# Tuning a minibinder against a Myxococcota transglycosylase SLT domain-containing protein

Target, a transglycosylase SLT domain-containing protein from Myxococcota: MSVPVAWVVGLMTALEPTAPWRPTFEKTAEAIARVAESEPLFEDHSEERTAALLVSIAWYESRLKPTAKSGNGKWFCLYQIDKRHLPDPQKALDDPEVCTRAAIKIIRESLQKCGSHRTDERLAMFMSGTCNKGIPESRYRMYLASKLLKEHPLSPSSGGGTARAR

Starting binder: EEALRRYGEGLFKTFKKRFIEEAEAMSDPDSFPDWFGGSDSSDDDDPPFDPQEAEEFFEKLYERWRAFFQ

Structure prediction before any mutation:
């Protein structure tokens, strides 16, 4: 089940209620929802967990600014991706889906390769290139994603009673 | 330009307090949400919360973010 775009906008707005780039939030949320549906990162509640994690990482990396560029010219767009992972960095700045699909590939690799670590440390490779560095950064991003899910549950699986078996 | 700079400074003050409080909460197992942190193989909790380390980390984040507001 794909996550509602309005729900993703709600997550972004909770983190950035007054950002000057708020008009871009709907387009970014559409991209996140599509990528979370087509490339989920988790086995359970995967689309909402994937979307919340993408929002959290983008917030920490760029404050959800789709056109963010690092001062050294190496990192681009919502998730501050090294240009070496972007065949066309300008396209990633112009289209949040391009940025998000590039990011989720690197995130998935980190989650897999750091899979022997605690769940909240598994973004370390995304942050630093190794599973042994970037651990606080991984924890902050995972915690924020978890907090977003808890404070902004989806109905019916998160916000209502649990009438479902299992 | 000045509005963007004030936006960044206003967020720094408000968000720093929240960031430190949330960093402290992450060390409390009862407050950490189950979705992303509940599958540890060790009973060793997170390292004890260090407010100075959290503050230094937040300041690095703010310096990174300043480029986007300037």
């Amino acid at each position: 089940m794909s996550v509602p775009v309005a729900w993703v906008v709600g997550l972004m707005t909770a983190l950035e209620p007054t950002a000057p780039w708020r008009p871009t939030f709907e387009k970014t949320a559409e991209a996140i929802a599509r990528v979370a549906e087509s490339e989920p990162l988790f086995e359970d509640h995967s689309e909402e967990r994937t979307a919340a994690l993408l929002v959290s990482i983008a917030w920490y990396e760029s404050r959800l600014k789709p056109t963010a560029k690092s001062g050294n010219g190496k990192w681009f767009c919502l998730y501050q991706i090294d240009k070496r992972h972007l065949p066309d960095p300008q396209k990633a700045l112009d289209d949040p889906e391009v940025c998000t699909r590039a990011a989720i590939k690197i995130i998935r690799e980190s989650l897999q390769k750091c899979g022997s670590h605690r769940t909240d440390e598994r973004l370390a490779m995304f942050m630093s290139g190794t599973c042994n560095k970037g651990i606080p950064e991984s924890r902050y991003r995972m915690y924020l994603a978890s907090k977003l899910l808890k404070e902004h549950p989806l109905s019916p699986s998160s916000g209502g009673g649990t009438a479902r078996a299992r | 330009e000045e509005a963007l700079r004030r936006y960044g400074e206003g967020l720094f003050k408000t968000f720093k307090k929240r960031f430190i409080e949330e960093a402290e909460a992450m060390s409390d197992p009862d407050s950490f949400p189950d979705w992303f942190g509940g599958s540890d193989s060790s009973d060793d909790d997170d390292p004890p919360f260090d407010p100075q380390e959290a503050e230094e980390f937040f300041e690095k984040l703010y310096e990174r973010w300043r480029a986007f507001f300037q």

All structures and effects on binding described here came from computational prediction, not from laboratory measurement.

## 1. F32I and W65E

Binder Phe32 packed on the target's Asp120 and Tyr143, while Trp65 lay against Tyr60 and Arg63 and hydrogen-bonded to the Tyr60 backbone. The prediction was a worse binder, so the starting design remained the baseline. The mutant could not be placed reliably on the target. Removing aromatic rings from two separate patches may have cost too much packing.

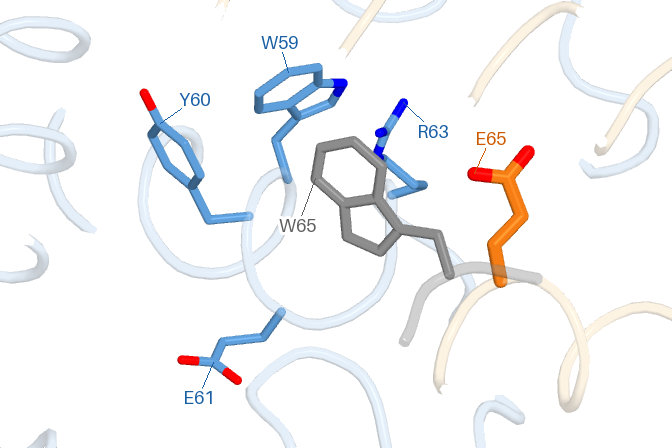
W65E near target Trp59, Tyr60, Glu61 and Arg63, with the old side chain gray, the new one orange and target residues blue. These views use one predicted model apiece and draw its polar contacts as dashes; the text follows the consensus of the predictions, so the two can differ.

## 2. E22M and F69L

Glu22, in the binder's first helix, formed a salt bridge with target Lys147, and Phe69, in the third, rested on Trp21. With both substitutions, predicted engagement was enhanced, and this became the baseline. Met22 packed on the target's Tyr143 and Leu144, while Leu69 still met Trp21. Covering that hydrophobic surface was plausibly worth more than an exposed ion pair.

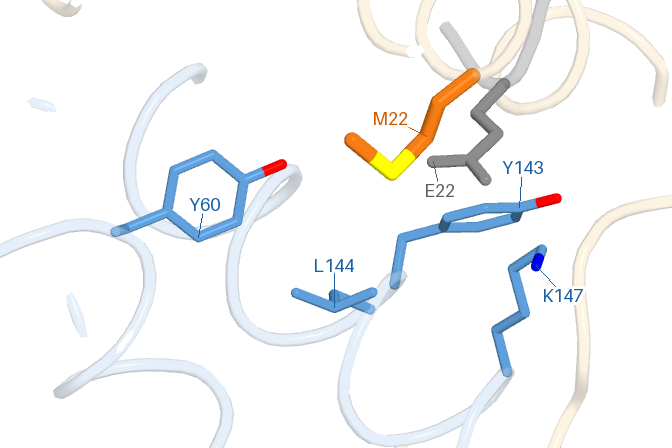
E22M beside target Tyr60, Tyr143, Leu144 and Lys147.

## 3. D34A, D46P, A67D and F68V

Binder Asp34 had no stable partner, and Asp46 paired with target Arg118 and Arg139. Ala67 grazed the target's Lys69–Gly71 loop, while Phe68 packed on its Ser62, Arg63, Lys65 and Ala68. Modelled binding improved, and all four substitutions were carried forward.

Binder Asp67 hydrogen-bonded to the Gly71 backbone, and Val68 settled on target Lys69, Ser70 and Gln80. Ala34 stayed free and Pro46 gave up the salt bridges, but binder Asp43 gained hydrogen bonds to target Thr119. The new polar contacts may have outweighed the loss.

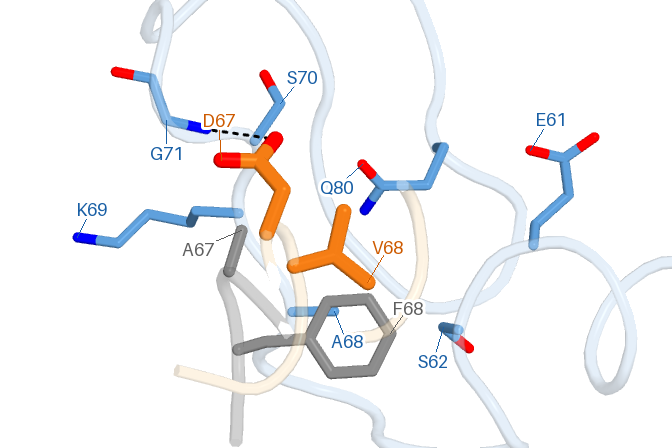
F68V and A67D with target Glu61, Ser62, Ala68, Lys69, Ser70, Gly71 and Gln80.

## 4. F36N and A54M

Phe36, in the binder's second helix, filled a largely hydrophobic pocket including target Phe42, Met142, Ala145 and Leu149. Ala54 only brushed Tyr140. The pair gave a worse predicted binder and was dropped. Asn36 scarcely reached the target, and Met54 packed on Tyr140 while binder Ala23 lost that contact. Either poorer filling of the pocket or crowding at Tyr140 could have been responsible.

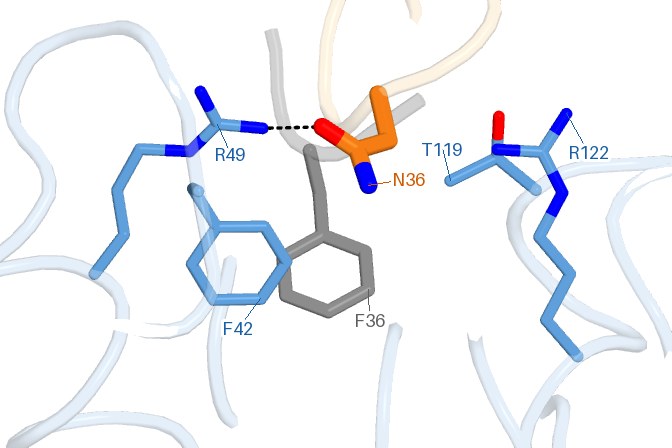
F36N near target Phe42, Arg49, Thr119 and Arg122, with the old binder superposed on the new pose.

## 5. D40A and D44E

In the binder's acidic loop, Asp40 had no lasting contact, and the backbone of Asp44 hydrogen-bonded to target Arg118. Engagement was predicted to be preserved, and the baseline stood. Ala40 remained free and Glu44 kept the bond, as one would expect of an interaction made through the main chain.

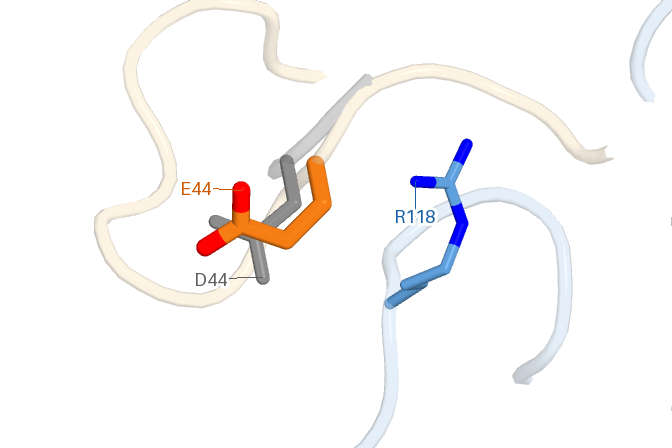
D44E next to target Arg118.

## 6. M26Q and S41N

Binder Met26 lay across target Arg139, Tyr140 and Tyr143, and Ser41 sat at the edge of Thr119. Computed binding was compromised, so neither substitution was kept. Gln26 held the tyrosines but lost Arg139. Asn41 hydrogen-bonded to target Arg122, while binder Asp43 let go of Arg118 and Thr119. A polar amide on the aromatic patch and a disturbed loop were both plausible costs.

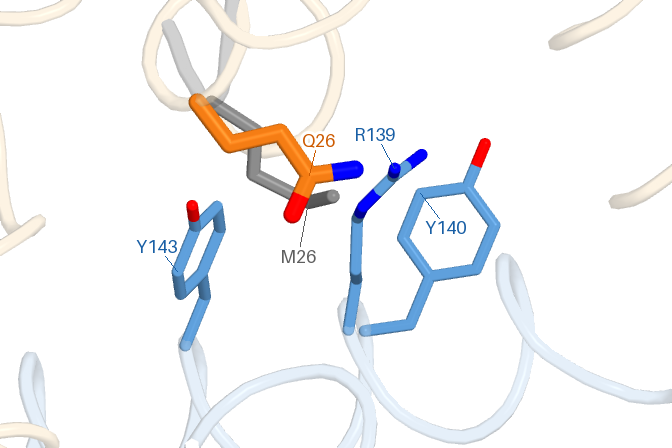
M26Q against target Arg139, Tyr140 and Tyr143.

## 7. P33I and R64F

Binder Pro33 packed on target Tyr143 and Ser146, and Arg64 formed a salt bridge with Glu61. The model returned a far worse binder, leaving the baseline in place. No dependable pose emerged. Replacing the glutamate's charged partner with a phenyl ring was a plausible cause, though this mutant could not separate that from the loss of proline.

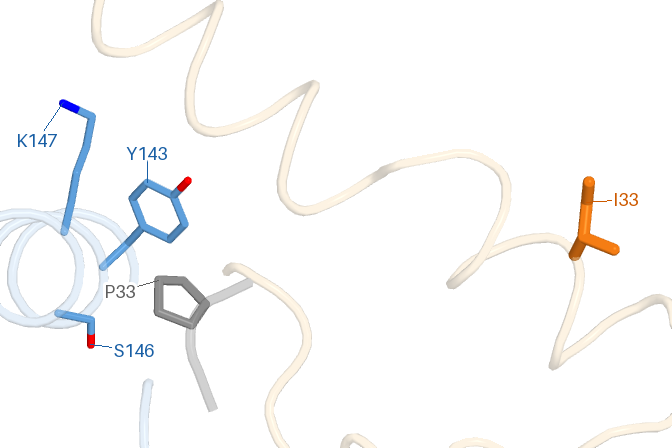
P33I near target Tyr143, Ser146 and Lys147, with the mutant superposed on the earlier pose.

## 8. P33A, G38I, D44R and F57A

Binder Pro33 touched target Tyr143 and Ser146, Gly38 had no steady partner, Asp44 bonded through its backbone to Arg118, and Phe57 covered Pro136, Glu137 and Tyr140. With all four replaced, engagement was expected to stay about the same, and the baseline was retained.

Ala33 lost contact and Ala57 reached only Tyr140, but Ile38 found target Met142, perhaps compensating. Arg44 kept the backbone bond despite its reversed charge.

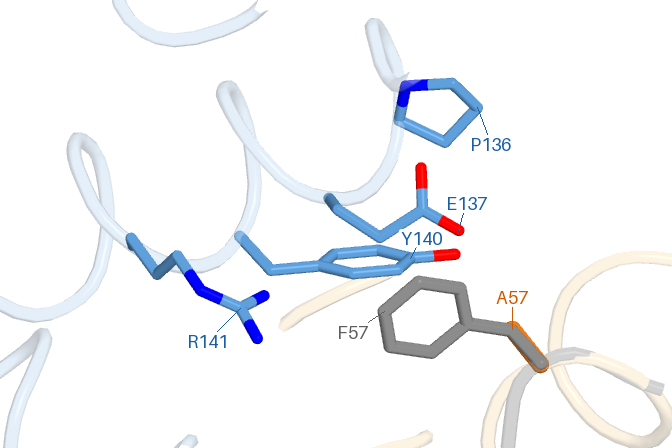
F57A with target Pro136, Glu137, Tyr140 and Arg141.

## 9. A25E, P33Q, F36Q and R64P

Binder Ala25 skimmed target Tyr143, Pro33 packed on Tyr143 and Ser146, Phe36 occupied the Met142 pocket, and Arg64 paired with Glu61. Predicted binding was severely compromised, and the mutant was discarded. Its placement was too uncertain to read contacts from. Glutamine probably suited the pocket poorly, while proline at 64 would both remove the salt bridge and strain the helix.

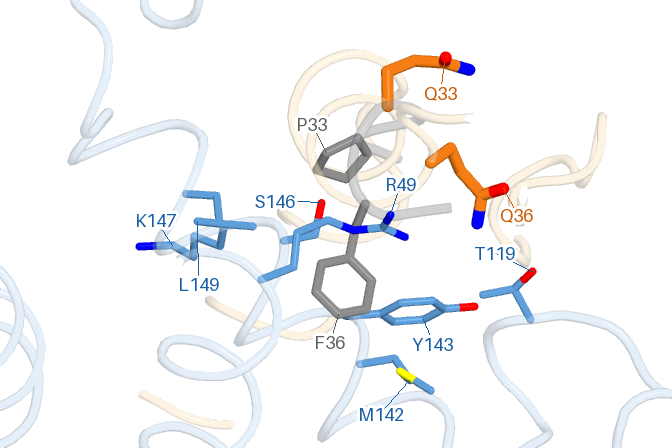
F36Q and P33Q among target Arg49, Thr119, Met142, Tyr143, Ser146, Lys147 and Leu149.

## 10. S41T and A54M

Binder Ser41 and Ala54 made only glancing contact with target Thr119 and Tyr140, respectively. The result was a worse predicted binder, and the baseline held. Thr41 hydrogen-bonded to Thr119 and Met54 packed on Tyr140, but binder Ala23 lost Tyr140, just as in mutant 4. The repetition suggested that methionine intruded on the first helix's contact, although A54M was never isolated.

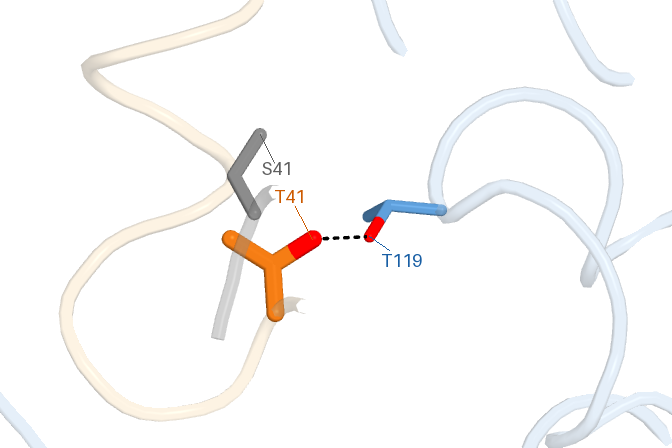
S41T beside target Thr119.

## 11. Y7W and F57L

Binder Tyr7 hydrogen-bonded to target Glu16 and packed on Ala19, Pro20 and Trp21, while Phe57 covered Pro136, Glu137 and Tyr140. Modelled engagement was essentially preserved, so the baseline did not change. Trp7 kept the packing, added Arg63 and moved its hydrogen bond to Thr18. Leu57 retained Pro136 and Tyr140. Both replacements apparently did much the same job as the originals.

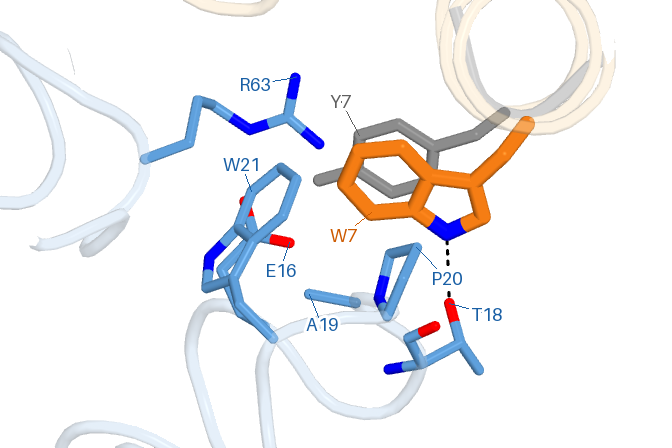
Y7W with target Glu16, Thr18, Ala19, Pro20, Trp21 and Arg63.

## 12. F36N and G37W

Binder Phe36 sat in the Met142 pocket, and neighbouring Gly37 just brushed target Thr119. Predicted binding was about untouched, and the baseline stayed. Asn36 kept only a backbone hydrogen bond to target Arg49, but Trp37 took over much of the pocket, including Phe42, Met142 and Ala145. The site seemed to need a hydrophobic occupant without dictating which position supplied it.

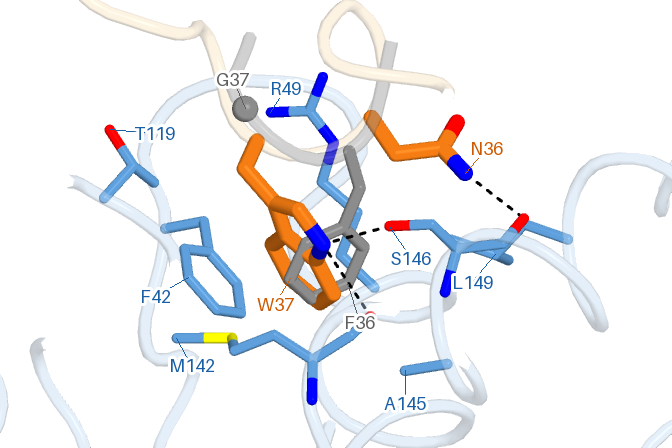
F36N and G37W at target Phe42, Arg49, Thr119, Met142, Ala145, Ser146 and Leu149.

## 13. F19R and F32N

Binder Phe19 and Phe32 packed on target Tyr140 and Tyr143, respectively. These substitutions yielded a worse predicted binder and were not kept. Arg19 found no stable partner, Asn32 only grazed Arg118, and binder Ala23 lost Tyr140. Polar side chains were probably poor replacements for rings against these tyrosines.

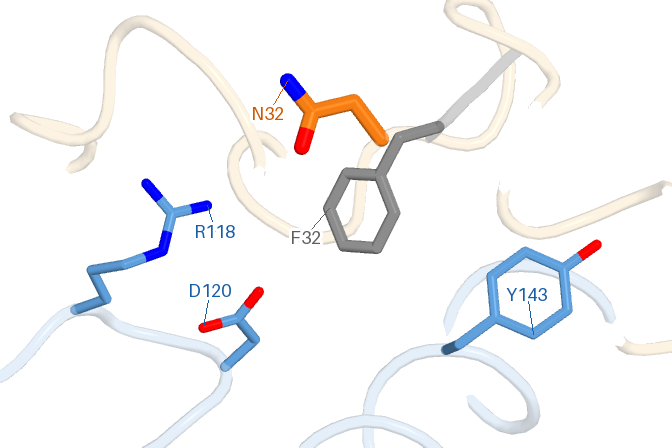
F32N near target Arg118, Asp120 and Tyr143.

## 14. F19I and L61F

Binder Phe19 rested on target Tyr140, and Leu61 on Tyr60. Engagement was predicted to be impaired, so the baseline was kept. Ile19 reached both tyrosines and Phe61 still met Tyr60, so the contacts offered no clear explanation. Shape may have mattered as well as hydrophobicity.

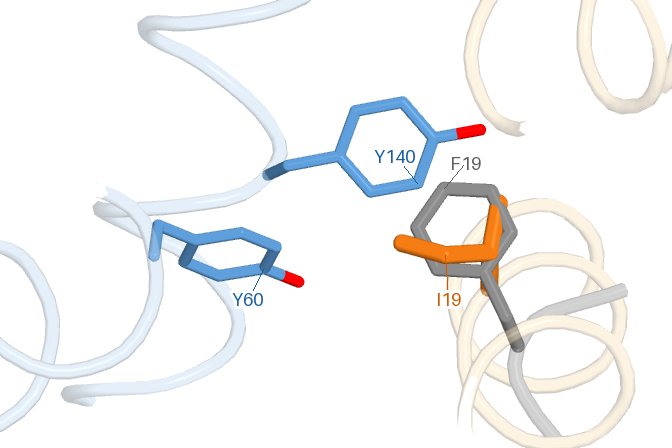
F19I with target Tyr60 and Tyr140.

## 15. A23E, M26L, G38Q and V68E

Binder Ala23 packed on target Tyr140, and Met26 on Arg139, Tyr140 and Tyr143. Gly38 was free, while Val68 lay on Lys69, Ser70 and Gln80. Computed binding was compromised, and the set was dropped.

Glu23 and binder Phe19 both lost Tyr140, Leu26 missed Arg139, and Gln38 made only fleeting contacts. Glu68 traded its packing for a salt bridge with target Arg63, which apparently could not offset the losses.

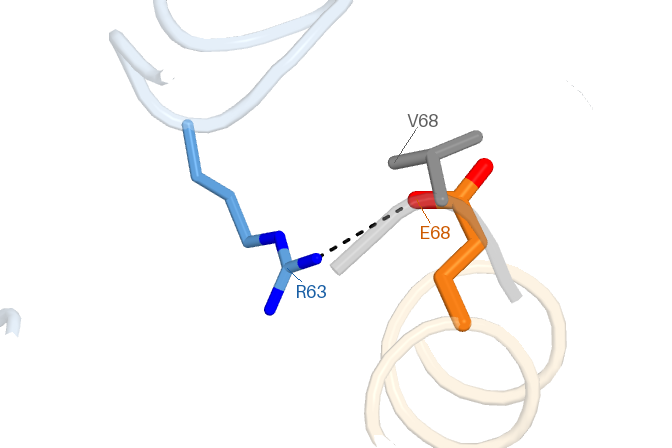
V68E near target Arg63, with the old binder superposed on the new pose.

## 16. F15L and W35L

Binder Phe15 packed on target Trp59, and Trp35 on Leu149 at the rim of the Met142 pocket. The prediction was a better binder, which became the baseline. Leu15 met target Arg63 instead. Leu35 packed on Ser146 and Leu149, with a backbone hydrogen bond to Arg49. The smaller side chains may have let the helices sit closer, though neither was tested alone.

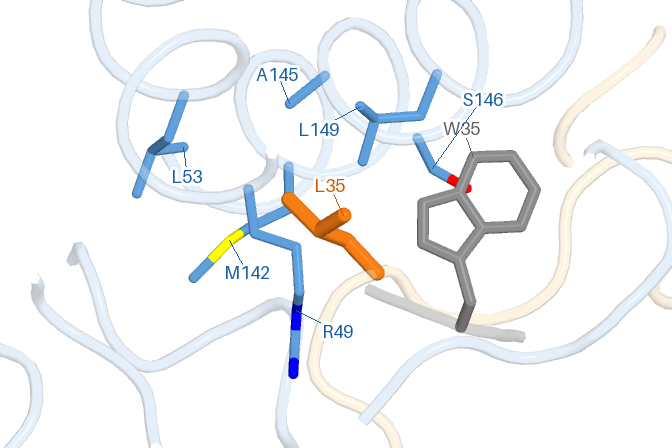
W35L among target Arg49, Leu53, Met142, Ala145, Ser146 and Leu149, with the old binder superposed on the new pose.

## 17. A25G and P33Q

Binder Ala25 now had no steady contact, and Pro33 only skimmed target Ser146. Predicted engagement was enhanced, and both substitutions were carried forward. Gly25 merely grazed Tyr143 and Gln33 Ser146, so local contacts did not explain the gain. Elsewhere, binder Tyr7 added target Thr18 and Arg63, and Met22 reached Trp59, suggesting a subtle repositioning. Tolerance of glutamine here also pointed to the other substitutions in mutant 9.

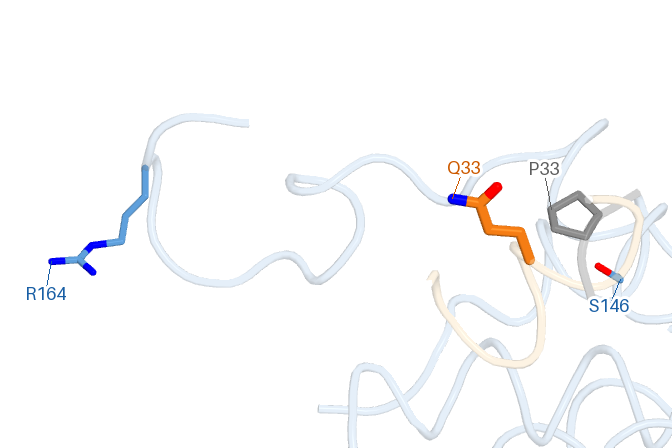
P33Q with target Ser146 and Arg164.

## 18. D44E and W65Y

Binder Asp44 bonded through its backbone to target Arg118, while Trp65 packed on Trp59 and Arg63 and hydrogen-bonded to the Tyr60 backbone. Modelled binding was severely compromised, and the baseline stood.

Glu44 barely reached Arg118. Tyr65 hydrogen-bonded to the backbones of Trp59 and Tyr60 but no longer packed on Trp59, and several first-helix contacts disappeared. Since D44E had been tolerated in mutant 5, loss of the broad indole was the likelier cause.

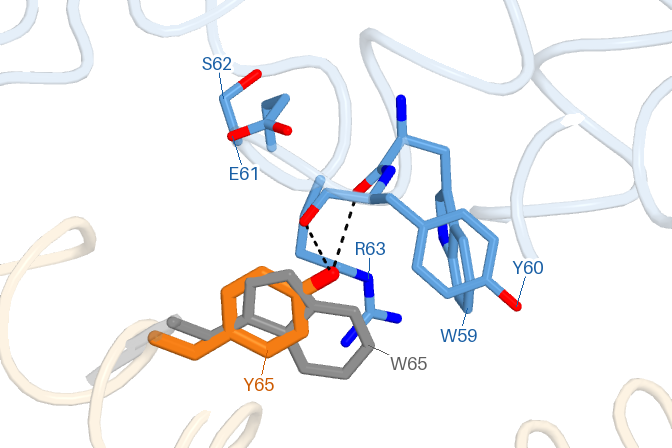
W65Y against target Trp59, Tyr60, Glu61, Ser62 and Arg63.

## The final design

Mutant 17 was the best overall, with a confidently modelled interface and far better predicted binding than the start. It carried F15L, E22M, A25G, P33Q, D34A, W35L, D46P, A67D, F68V and F69L.

Final binder: EEALRRYGEGLFKTLKKRFIEMAEGMSDPDSFQALFGGSDSSDDDPPPFDPQEAEEFFEKLYERWRDVLQ

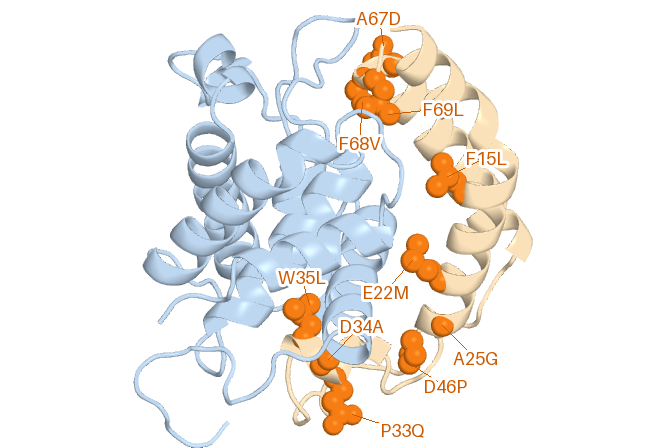
The final complex, with the target pale blue, the binder pale orange and side chains differing from the start shown as orange spheres.

## What this target wants

The predictions favored nonpolar cover along the target helix bearing Tyr140 and Tyr143, supplied by binder Phe19, Met22, Ala23, Met26 and Phe32. They also favored hydrophobic filling of the target's Phe42–Met142–Leu149 pocket, shared in the final design by Leu35 and Phe36.

On the third helix, the preferred designs kept Leu61 on target Tyr60, Trp65 against Trp59 and Arg63, and Arg64 paired with Glu61. Binder Val68 packed on the Lys69 loop, while Asp67 and Asp43 offered hydrogen bonds to target Gly71 and Thr119. Position 7 accepted either tyrosine or tryptophan near target Trp21, and positions 33, 44 and 57 tolerated varied side chains.

Because substitutions came in groups, the cautions are inferences. The predictions argued against replacing binder Trp65 or Arg64, putting polar groups on the Tyr140 patch, adding bulk at position 54, or removing the ring at 36 without another occupant for the pocket. A new salt bridge or hydrogen bond seldom appeared to make up for lost packing.